# Nanobody changes at the interface with NT5C

The target was 5' nucleotidase, deoxy (pyrimidine), type C protein (NT5C) from Micromonosporaceae.

Target sequence: MKPVWLLDVDGVINAFRAGWWHTRPCIVQVWSATDAYDYRIRYEPRLVEAVRAVHHQGLAEVTWCTTWCSDAEALEEALGLPELPRAFTAPVKGADACTAKIEAARRVVASGRPLVWTDDVEVGHHAGECADWTAAGKALTIAPDESRGLRPGQVRRILAFLTGEPAPPFRAGGRAPRHVA

Starting nanobody, numbered sequentially along the chain: QVQLVESVGGLVQPGDSLRLSCAASGPYFSRLDMAWFRQVPGKEREFVSHITLHGTTFYADSVEGRFTISRDSAKRTVYLQMNTLAPEDTAAYYCAARFHLPGYITHQNLYESWGQGTLVTVSS

Structure prediction before any mutation:
């Protein structure tokens, strides 16, 4: 069955020092209609390209699992991502978001689909359950450093889990694809 | 919703110290960023200090070096130690909380929960 990658934004894609190998992150402004606020998103373009590639190649159903779900269209446009499934569609905040995230992860595991779960906060708060899933071979769960987001080694672990094969290293100083107008 | 209850403030002399505390309700403290804001009547609320769920701290320039924010997970409480108080520190002090976001620490509209405020008066 096709794996599901439950993908958070803040602390995973969006991070103050998101650039790999200490490079400067790309910065975009994204309007949140939900919050009536214009957020600055800092991200590593090679991470976004990897997400796009996983989606395009059908390696996983990449699914937003984030408070950004209700504003995901604006985020997708700003990052150059296609429309991705949302784990929940209504605006959720605070305690409800915490609950919605773990419930989404549990639904994936209960369905028998392999899970990748990347969330800088919630993976740690559910460490026991995540360890059980990992020991059973049902999931890969990653809590990135929120100041950096997902790092090259962590993305390689995700790719290896999804393909069943070792992933080649990302090259330090490697370029993102040239912009195409 | 997280409920926040601030300690009683006080009337102090210039140069004195005062410690404020703010207790958070419920089981979500470990997911929260905590902050202090202050407001002088007739003025906009201004940022004072912020502590992330990880313990990283930030301060407004006007208080850096004099104020210290800290948190205690066991007590679900955030503290503001205010040293070397001056008359310009007189204000209502508000505890605030949000579910963690990287950055945006001074943006009061992003804080979801607020205490009712506690008055700190520094006499001349």
């Amino acid at each position: 069955m096709k794996p599901v990658w439950l993908l958070d934004v803040d602390g995973v894609i969006n991070a103050f020092r998101a650039g790999w190998w200490h490079t400067r992150p790309c910065i975009v402004q994204v309007w949140s209609a939900t919050d009536a606020y214009d957020y600055r998103i800092r991200y590593e373009p090679r991470l976004v390209e990897a997400v796009r590639a996983v989606h395009h190649q059908g390696l996983a159903e990449v699914t937003w699992c984030t408070t950004w779900c209700s504003d995901a269209e604006a985020l997708e446009e700003a990052l150059g991502l296609p429309e991705l499934p949302r784990a929940f569609t209504a605006p959720v905040k605070g305690a409800d978001a915490c609950t919605a995230k773990i419930e989404a992860a549990r639904r994936v595991v209960a369905s028998g689909r392999p899970l990748v779960w990347t969330d800088d906060v919630e993976v740690g708060h559910h460490a026991g359950e995540c360890a059980d899933w990992t020991a059973a071979g049902k999931a890969l769960t990653i809590a990135p450093d929120e100041s950096r987001g997902l790092r090259p080694g962590q993305v390689r672990r995700i790719l290896a889990f999804l393909t069943g094969e070792p992933a080649p290293p990302f090259r330090a100083g490697g370029r993102a694809p040239r912009h195409v107008a | 919703q997280v409920q926040l209850v601030e300690s009683v403030g006080g009337l102090v002399q210039p140069g004195d110290s005062l410690r404020l505390s703010c207790a958070a309700s419920g089981p979500y403290f470990s997911r929260l960023d905590m902050a202090w804001f202050r407001q002088v009547p007739g003025k906009e609320r201004e940022f004072v200090s912020h502590i992330t769920l990880h313990g990283t701290t930030f301060y407004a320039d006007s208080v850096e070096g004099r104020f210290t924010i800290s948190r205690d997970s066991a007590k679900r409480t955030v503290y503001l130690q205010m040293n070397t108080l001056a008359p310009e520190d007189t204000a209502a002090y508000y505890c605030a909380a949000r579910f963690h976001l990287p950055g945006y620490i001074t943006h009061q509209n992003l804080y979801e929960s607020w205490g009712q405020g506690t008055l700190v008066t520094v006499s001349s």

All structures and effects on binding here are computed estimates, not measurements.

## The CDR1 and CDR3 loops

The short version for Y28D+Y104L was that binding likely worsened, so the starting nanobody remained the working design. In CDR1, Tyr28 had packed on target Ala95. In CDR3, Tyr104 had lain against target Tyr39 and Arg40, hydrogen bonding to the latter's backbone. The variant could not be placed reliably, and neither change can be blamed alone.

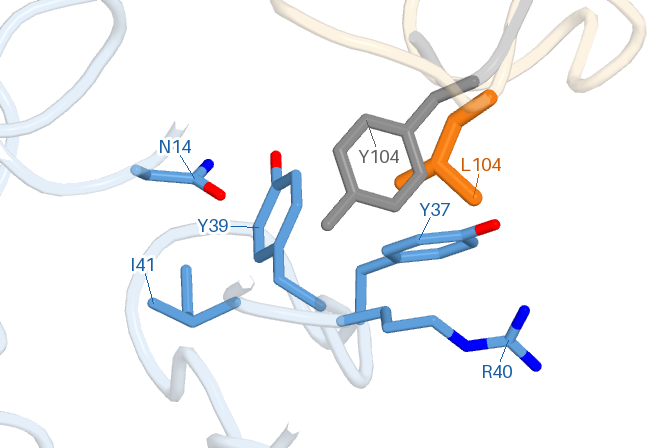
Y104L, laid onto the earlier pose near target Tyr37, Tyr39 and Arg40, with the old side chain gray, the new one orange and target residues blue. Only one of the repeated predictions is pictured each time, with dashes for its possible hydrogen bonds; the text follows the consensus of the predictions, so the two can differ.

With P102G, the complex was likely tighter, and this variant became the working design. Pro102 in CDR3 had packed on target Asp10, which glycine only grazed. Binder Tyr104 lost its contacts, but Thr52 and His54 in CDR2 gained hydrogen bonds to target Glu146 and Asp120, respectively. Removing proline's backbone constraint may have let the binder settle differently.

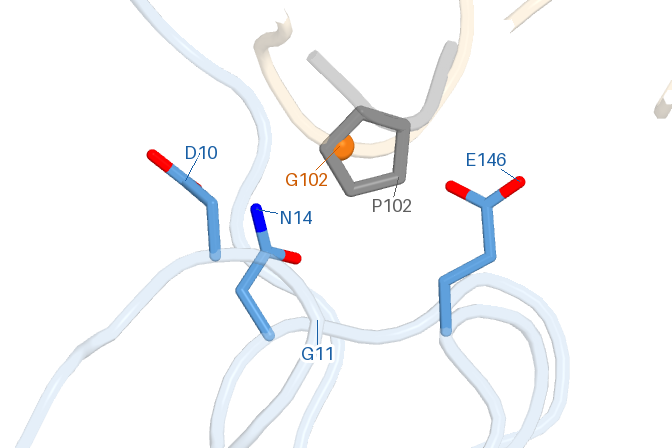
P102G with target Asp10, Gly11, Asn14 and Glu146.

In terms of predicted binding, L101R made the binder superior to the working design, and it was kept. Leu101 in CDR3 had packed on target Asp10 and Tyr39. Arginine packed on target Tyr39, Thr67 and Trp68, formed salt bridges with Asp35 and Asp71, and hydrogen bonded to Ser32 and the Thr67 backbone. A long, positive side chain apparently suited this pocket of acids and aromatic rings.

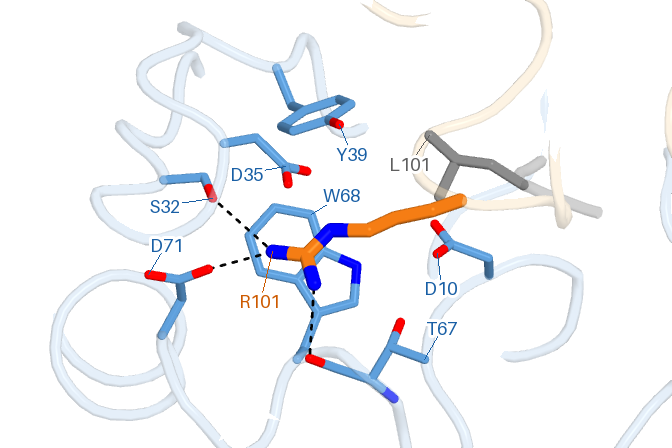
L101R with target Asp35, Tyr39, Trp68 and Asp71.

## Around target Val121, His125 and Glu146

Introduced together, S30G+L53V+T56L were a predicted improvement and were carried forward. In CDR1, Ser30 had packed on and hydrogen bonded to target His125, and glycine held it through the backbone. In CDR2, Val53 had less contact with target Val121 than leucine had, while binder His54 gained packing there. Leu56 packed on target Glu146, replacing threonine's hydrogen bond. No single change could be credited.

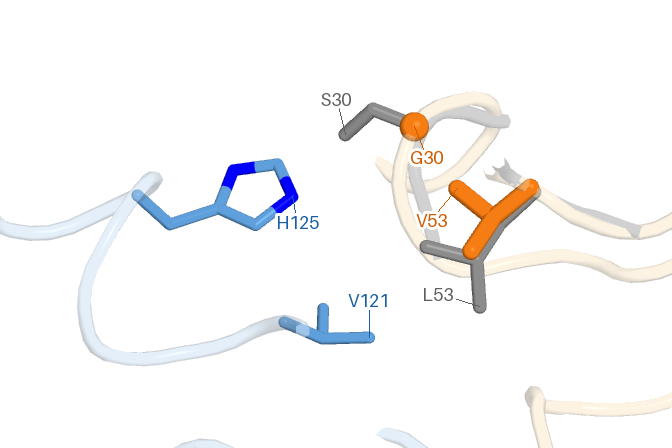
S30G and L53V with target Val121 and His125.

The model suggested that T52N left affinity far lower than before, and it was dropped. Asparagine kept threonine's hydrogen bond to target Glu146 but not its packing. Nearby, binder His54 lost contact with target Val121 and the Asp120 backbone, and binder Leu56 left target Glu146. Threonine's compact, branched shape probably helped seat CDR2 as a whole.

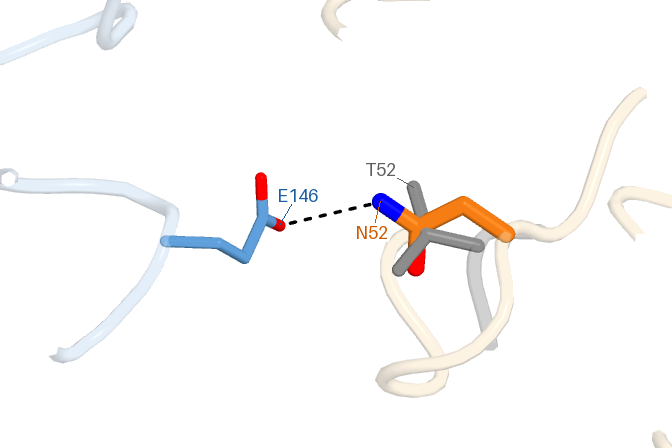
T52N with target Glu146.

H100Y+L110Y sent predicted binding sharply down, and the working design stood. In CDR3, His100 had hydrogen bonded to target Asp120 and packed on Val121, while Leu110 had rested on target Tyr37 and Tyr39. No dependable pose emerged for the variant. Either larger ring may have crowded its site, but the two were not tested separately.

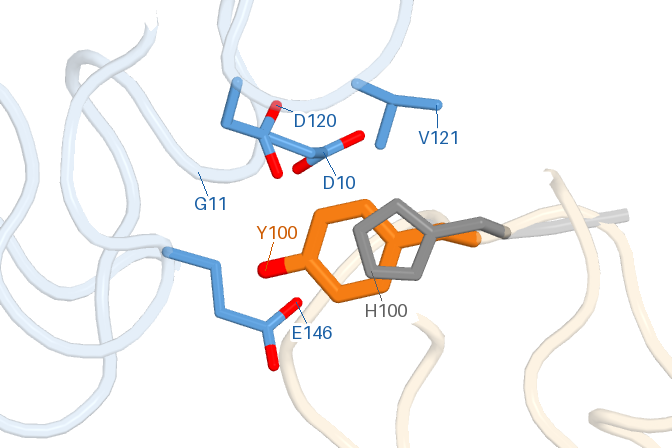
H100Y with target Asp10, Asp120, Val121 and Glu146.

For G30L, the short version was likely no change in binding, and Gly30 stayed. Leucine packed on target His125 but lost glycine's backbone hydrogen bond to it, apparently an even trade.

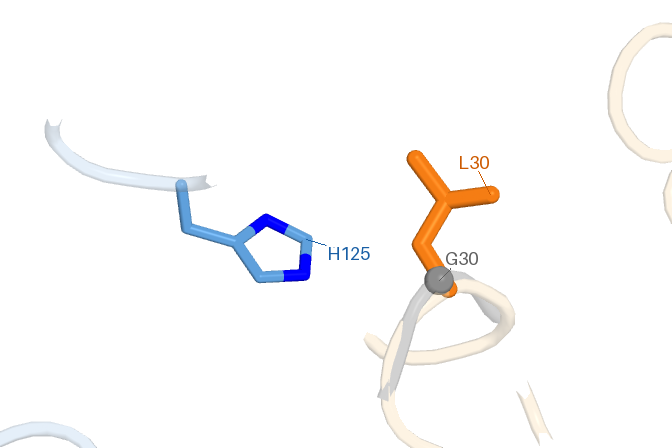
G30L with target His125.

The complex bearing G30N was likely no different from that of the working design, which was retained. Asparagine made the same backbone hydrogen bond to target His125 as glycine. With glycine, leucine and asparagine faring alike, this side chain seemed to matter little.

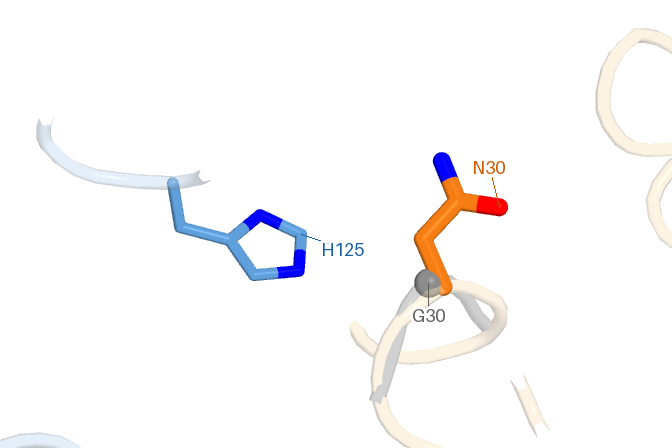
G30N with target His125.

## CDR3 and its neighboring loops

G102R presumably left binding on par with the working design, and it was not adopted. Glycine had only brushed target Asp10, Gly11 and Glu146. Arginine reached into the acidic pocket, forming salt bridges with target Asp35 and Asp71 and packing on Asp10, Tyr39 and Trp68. However, binder Arg101 lost its salt bridge to target Asp10 and its packing on Tyr39. The arginines seemed to compete for one site.

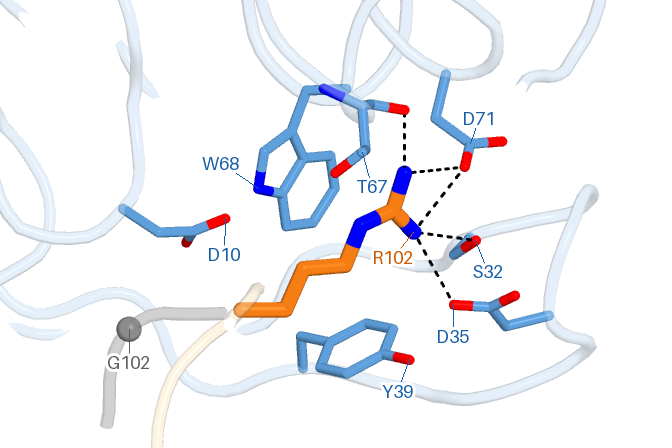
G102R, with the old binder laid onto the new pose, near target Asp10, Asp35, Trp68 and Asp71.

Introduced into CDR3, F99D was a predicted setback and was discarded. Phe99 had covered target Gly94, Ala95 and Cys98. Aspartate instead touched target Lys93 and hydrogen bonded to the Gly94 backbone, while binder Glu112 gained a salt bridge to that lysine. These polar contacts apparently could not replace a ring lying on a largely nonpolar patch.

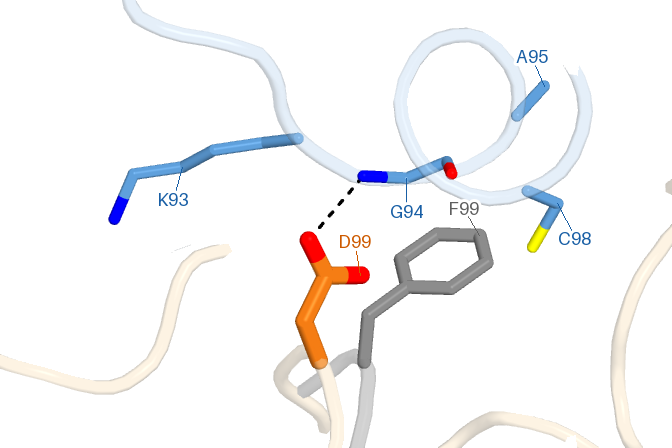
F99D with target Lys93, Gly94, Ala95 and Cys98.

According to the model, H54R+R98K+R101K left affinity about where it was, and none was kept. Arg54 retained histidine's contacts with target Glu146 and the Asp120 backbone, but lost Val121 and the Asp120 side chain. Lys98 gave up arginine's salt bridge to target Asp35 and hydrogen bond to Tyr39. Lys101 lost target Asp10 but still paired with Asp35 and packed on Tyr39 and Trp68. Lysine may therefore serve in this pocket, although the other changes could have masked a difference.

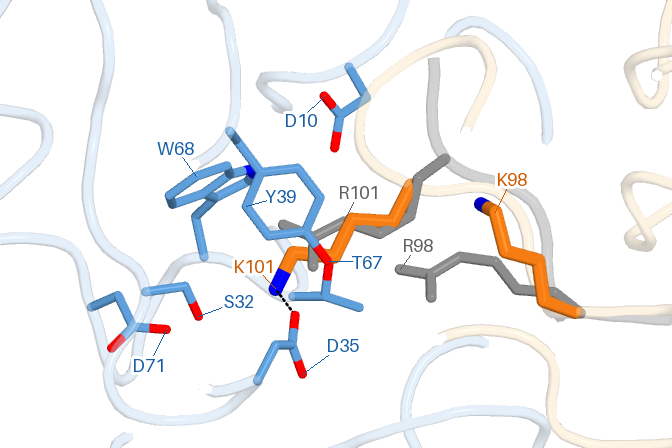
R101K and R98K with target Asp10, Asp35, Tyr39 and Trp68.

With R98I, predicted binding was flat, so binder Arg98 remained. Isoleucine made no lasting target contact, giving up the bonds to target Asp35 and Tyr39, and binder Arg101 lost its hold on target Asp10 and Trp68. The contacts alone do not explain why this cost so little, but both replacements at position 98 suggested that its salt bridge was dispensable.

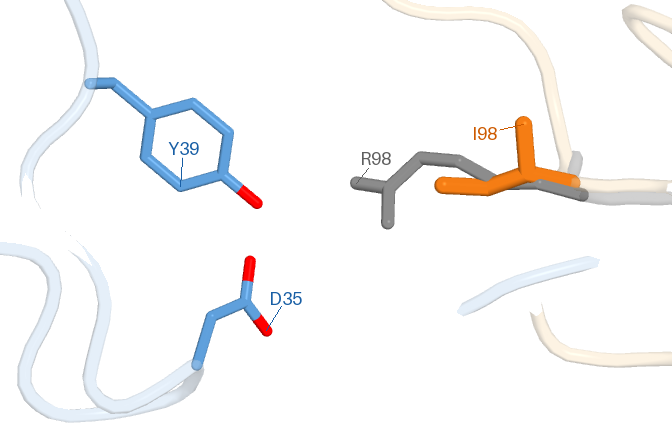
R98I with target Asp35 and Tyr39.

In short, R31L likely made binding much worse, and it was set aside. In CDR1, Arg31 had packed on target Cys98, Glu122 and His125 and formed a salt bridge with Glu122. Leucine still touched Cys98 and His125 but lost the glutamate. Binder Gly30 also lost its hydrogen bond, and some CDR3 contacts with target Tyr39 disappeared. The charge pair probably anchored this side of the interface.

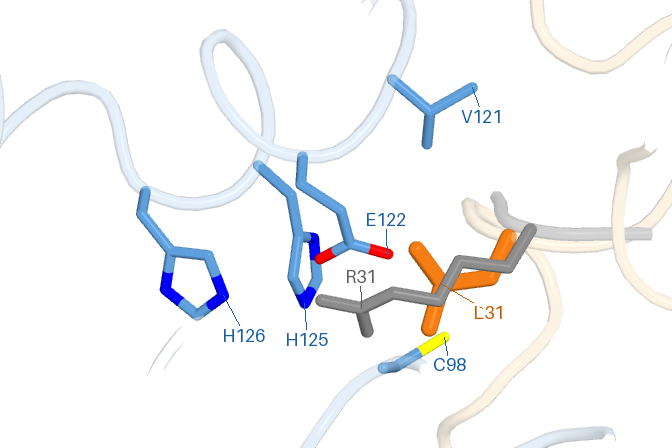
R31L with target Cys98, Glu122 and His125.

The complex with L110N was likely far looser, and the working design was unchanged. Leu110 had spanned target Tyr37 and Tyr39, whereas asparagine touched only Tyr37. Other contacts slipped too, including the salt bridge from binder Arg101 to target Asp10. A polar amide was presumably a poor substitute for leucine against these rings.

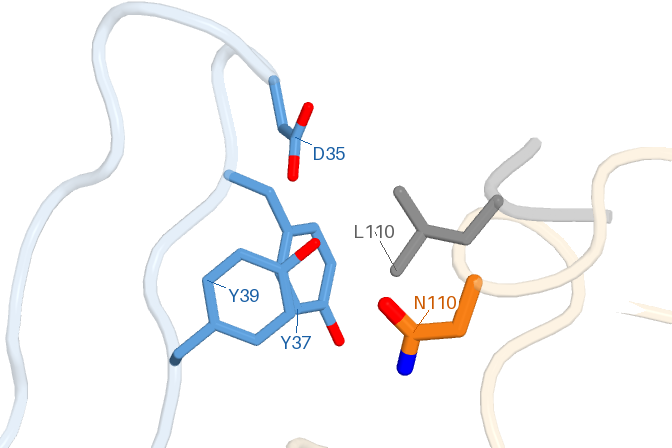
L110N with target Asp35, Tyr37 and Tyr39.

For binding, Y104G presumably made the binder superior, and it joined the working design. By then Tyr104 had no steady target contact, and glycine only skimmed target Tyr37 and Tyr39. Binder Arg98 and Ile105 lost contact with target Tyr39, but the backbone of binder Gly102 gained hydrogen bonds to target Asp10 and Asn14. Replacing an idle ring with flexible glycine may have let CDR3 fit more closely.

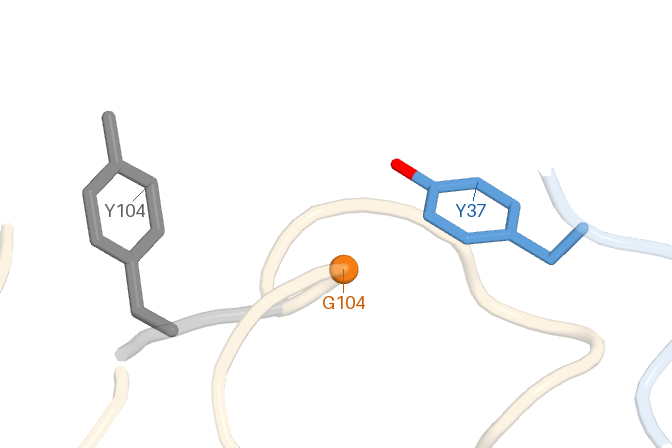
Y104G, with the old binder laid onto the new pose, near target Tyr37.

Introduced into that design, L56N+G102I were a predicted improvement and were kept. Asn56 preserved leucine's packing on target Phe16 and hydrogen bonded to Glu146 instead of merely resting on it. Ile102 traded glycine's backbone hydrogen bonds for packing on target Asp10, Asn14 and Phe16, and binder Phe58 also gained contact with Phe16. Better cover of that ring and a polar partner for the glutamate were both plausible causes, but neither change was isolated.

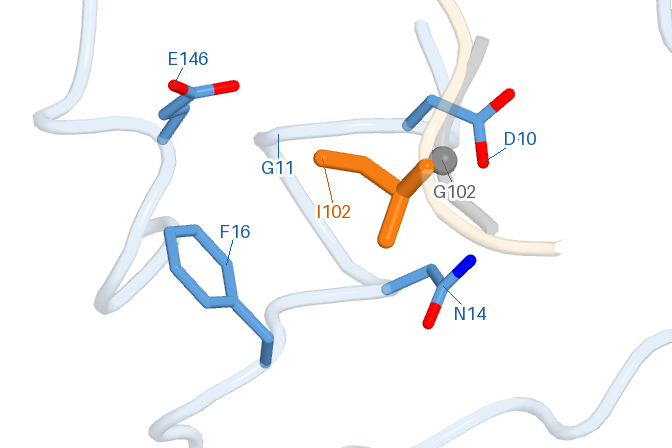
G102I with target Asp10, Asn14, Phe16 and Glu146.

## The whole interface

The best design carried S30G+L53V+T56N+L101R+P102I+Y104G relative to the start. It was predicted to bind far better, with a confidently modelled interface.

Final sequence: QVQLVESVGGLVQPGDSLRLSCAASGPYFGRLDMAWFRQVPGKEREFVSHITVHGNTFYADSVEGRFTISRDSAKRTVYLQMNTLAPEDTAAYYCAARFHRIGGITHQNLYESWGQGTLVTVSS

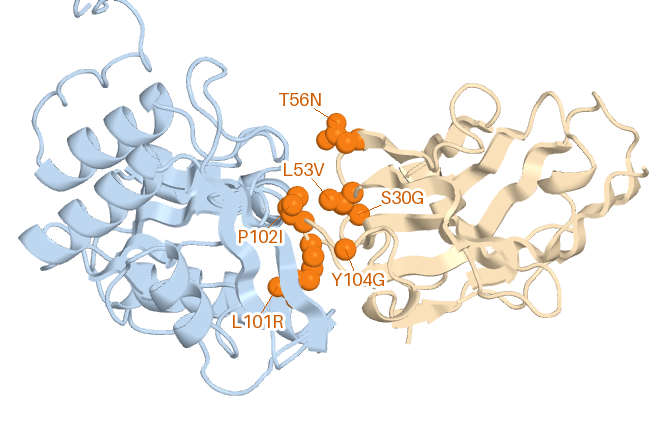
The final complex, with the target pale blue, the binder pale orange and side chains that differ from the start as orange spheres.

The predictions favored positive side chains at two acidic sites: binder Arg31 against target Glu122, and binder Arg101 among target Asp10, Asp35, Tyr39 and Trp68. They favored nonpolar cover elsewhere, with binder Phe99 over target Gly94, Ala95 and Cys98, and binder Leu110 across target Tyr37 and Tyr39.

At target Glu146, they favored a compact hydrogen-bonding threonine at binder position 52. Binder His54 and His100 also met target Asp120 and Glu146, though neither was changed alone. Around target Phe16, the favored combination was binder Asn56 with Ile102, and glycine was preferred to tyrosine at nearby binder position 104.

Binder positions 30 and 98 appeared tolerant, and a second arginine for the pocket at 102 brought no predicted gain. The predictions argued against proline at 102, leucine at 31, aspartate at 99, asparagine at 52 or 110, and the pairs Y28D+Y104L and H100Y+L110Y.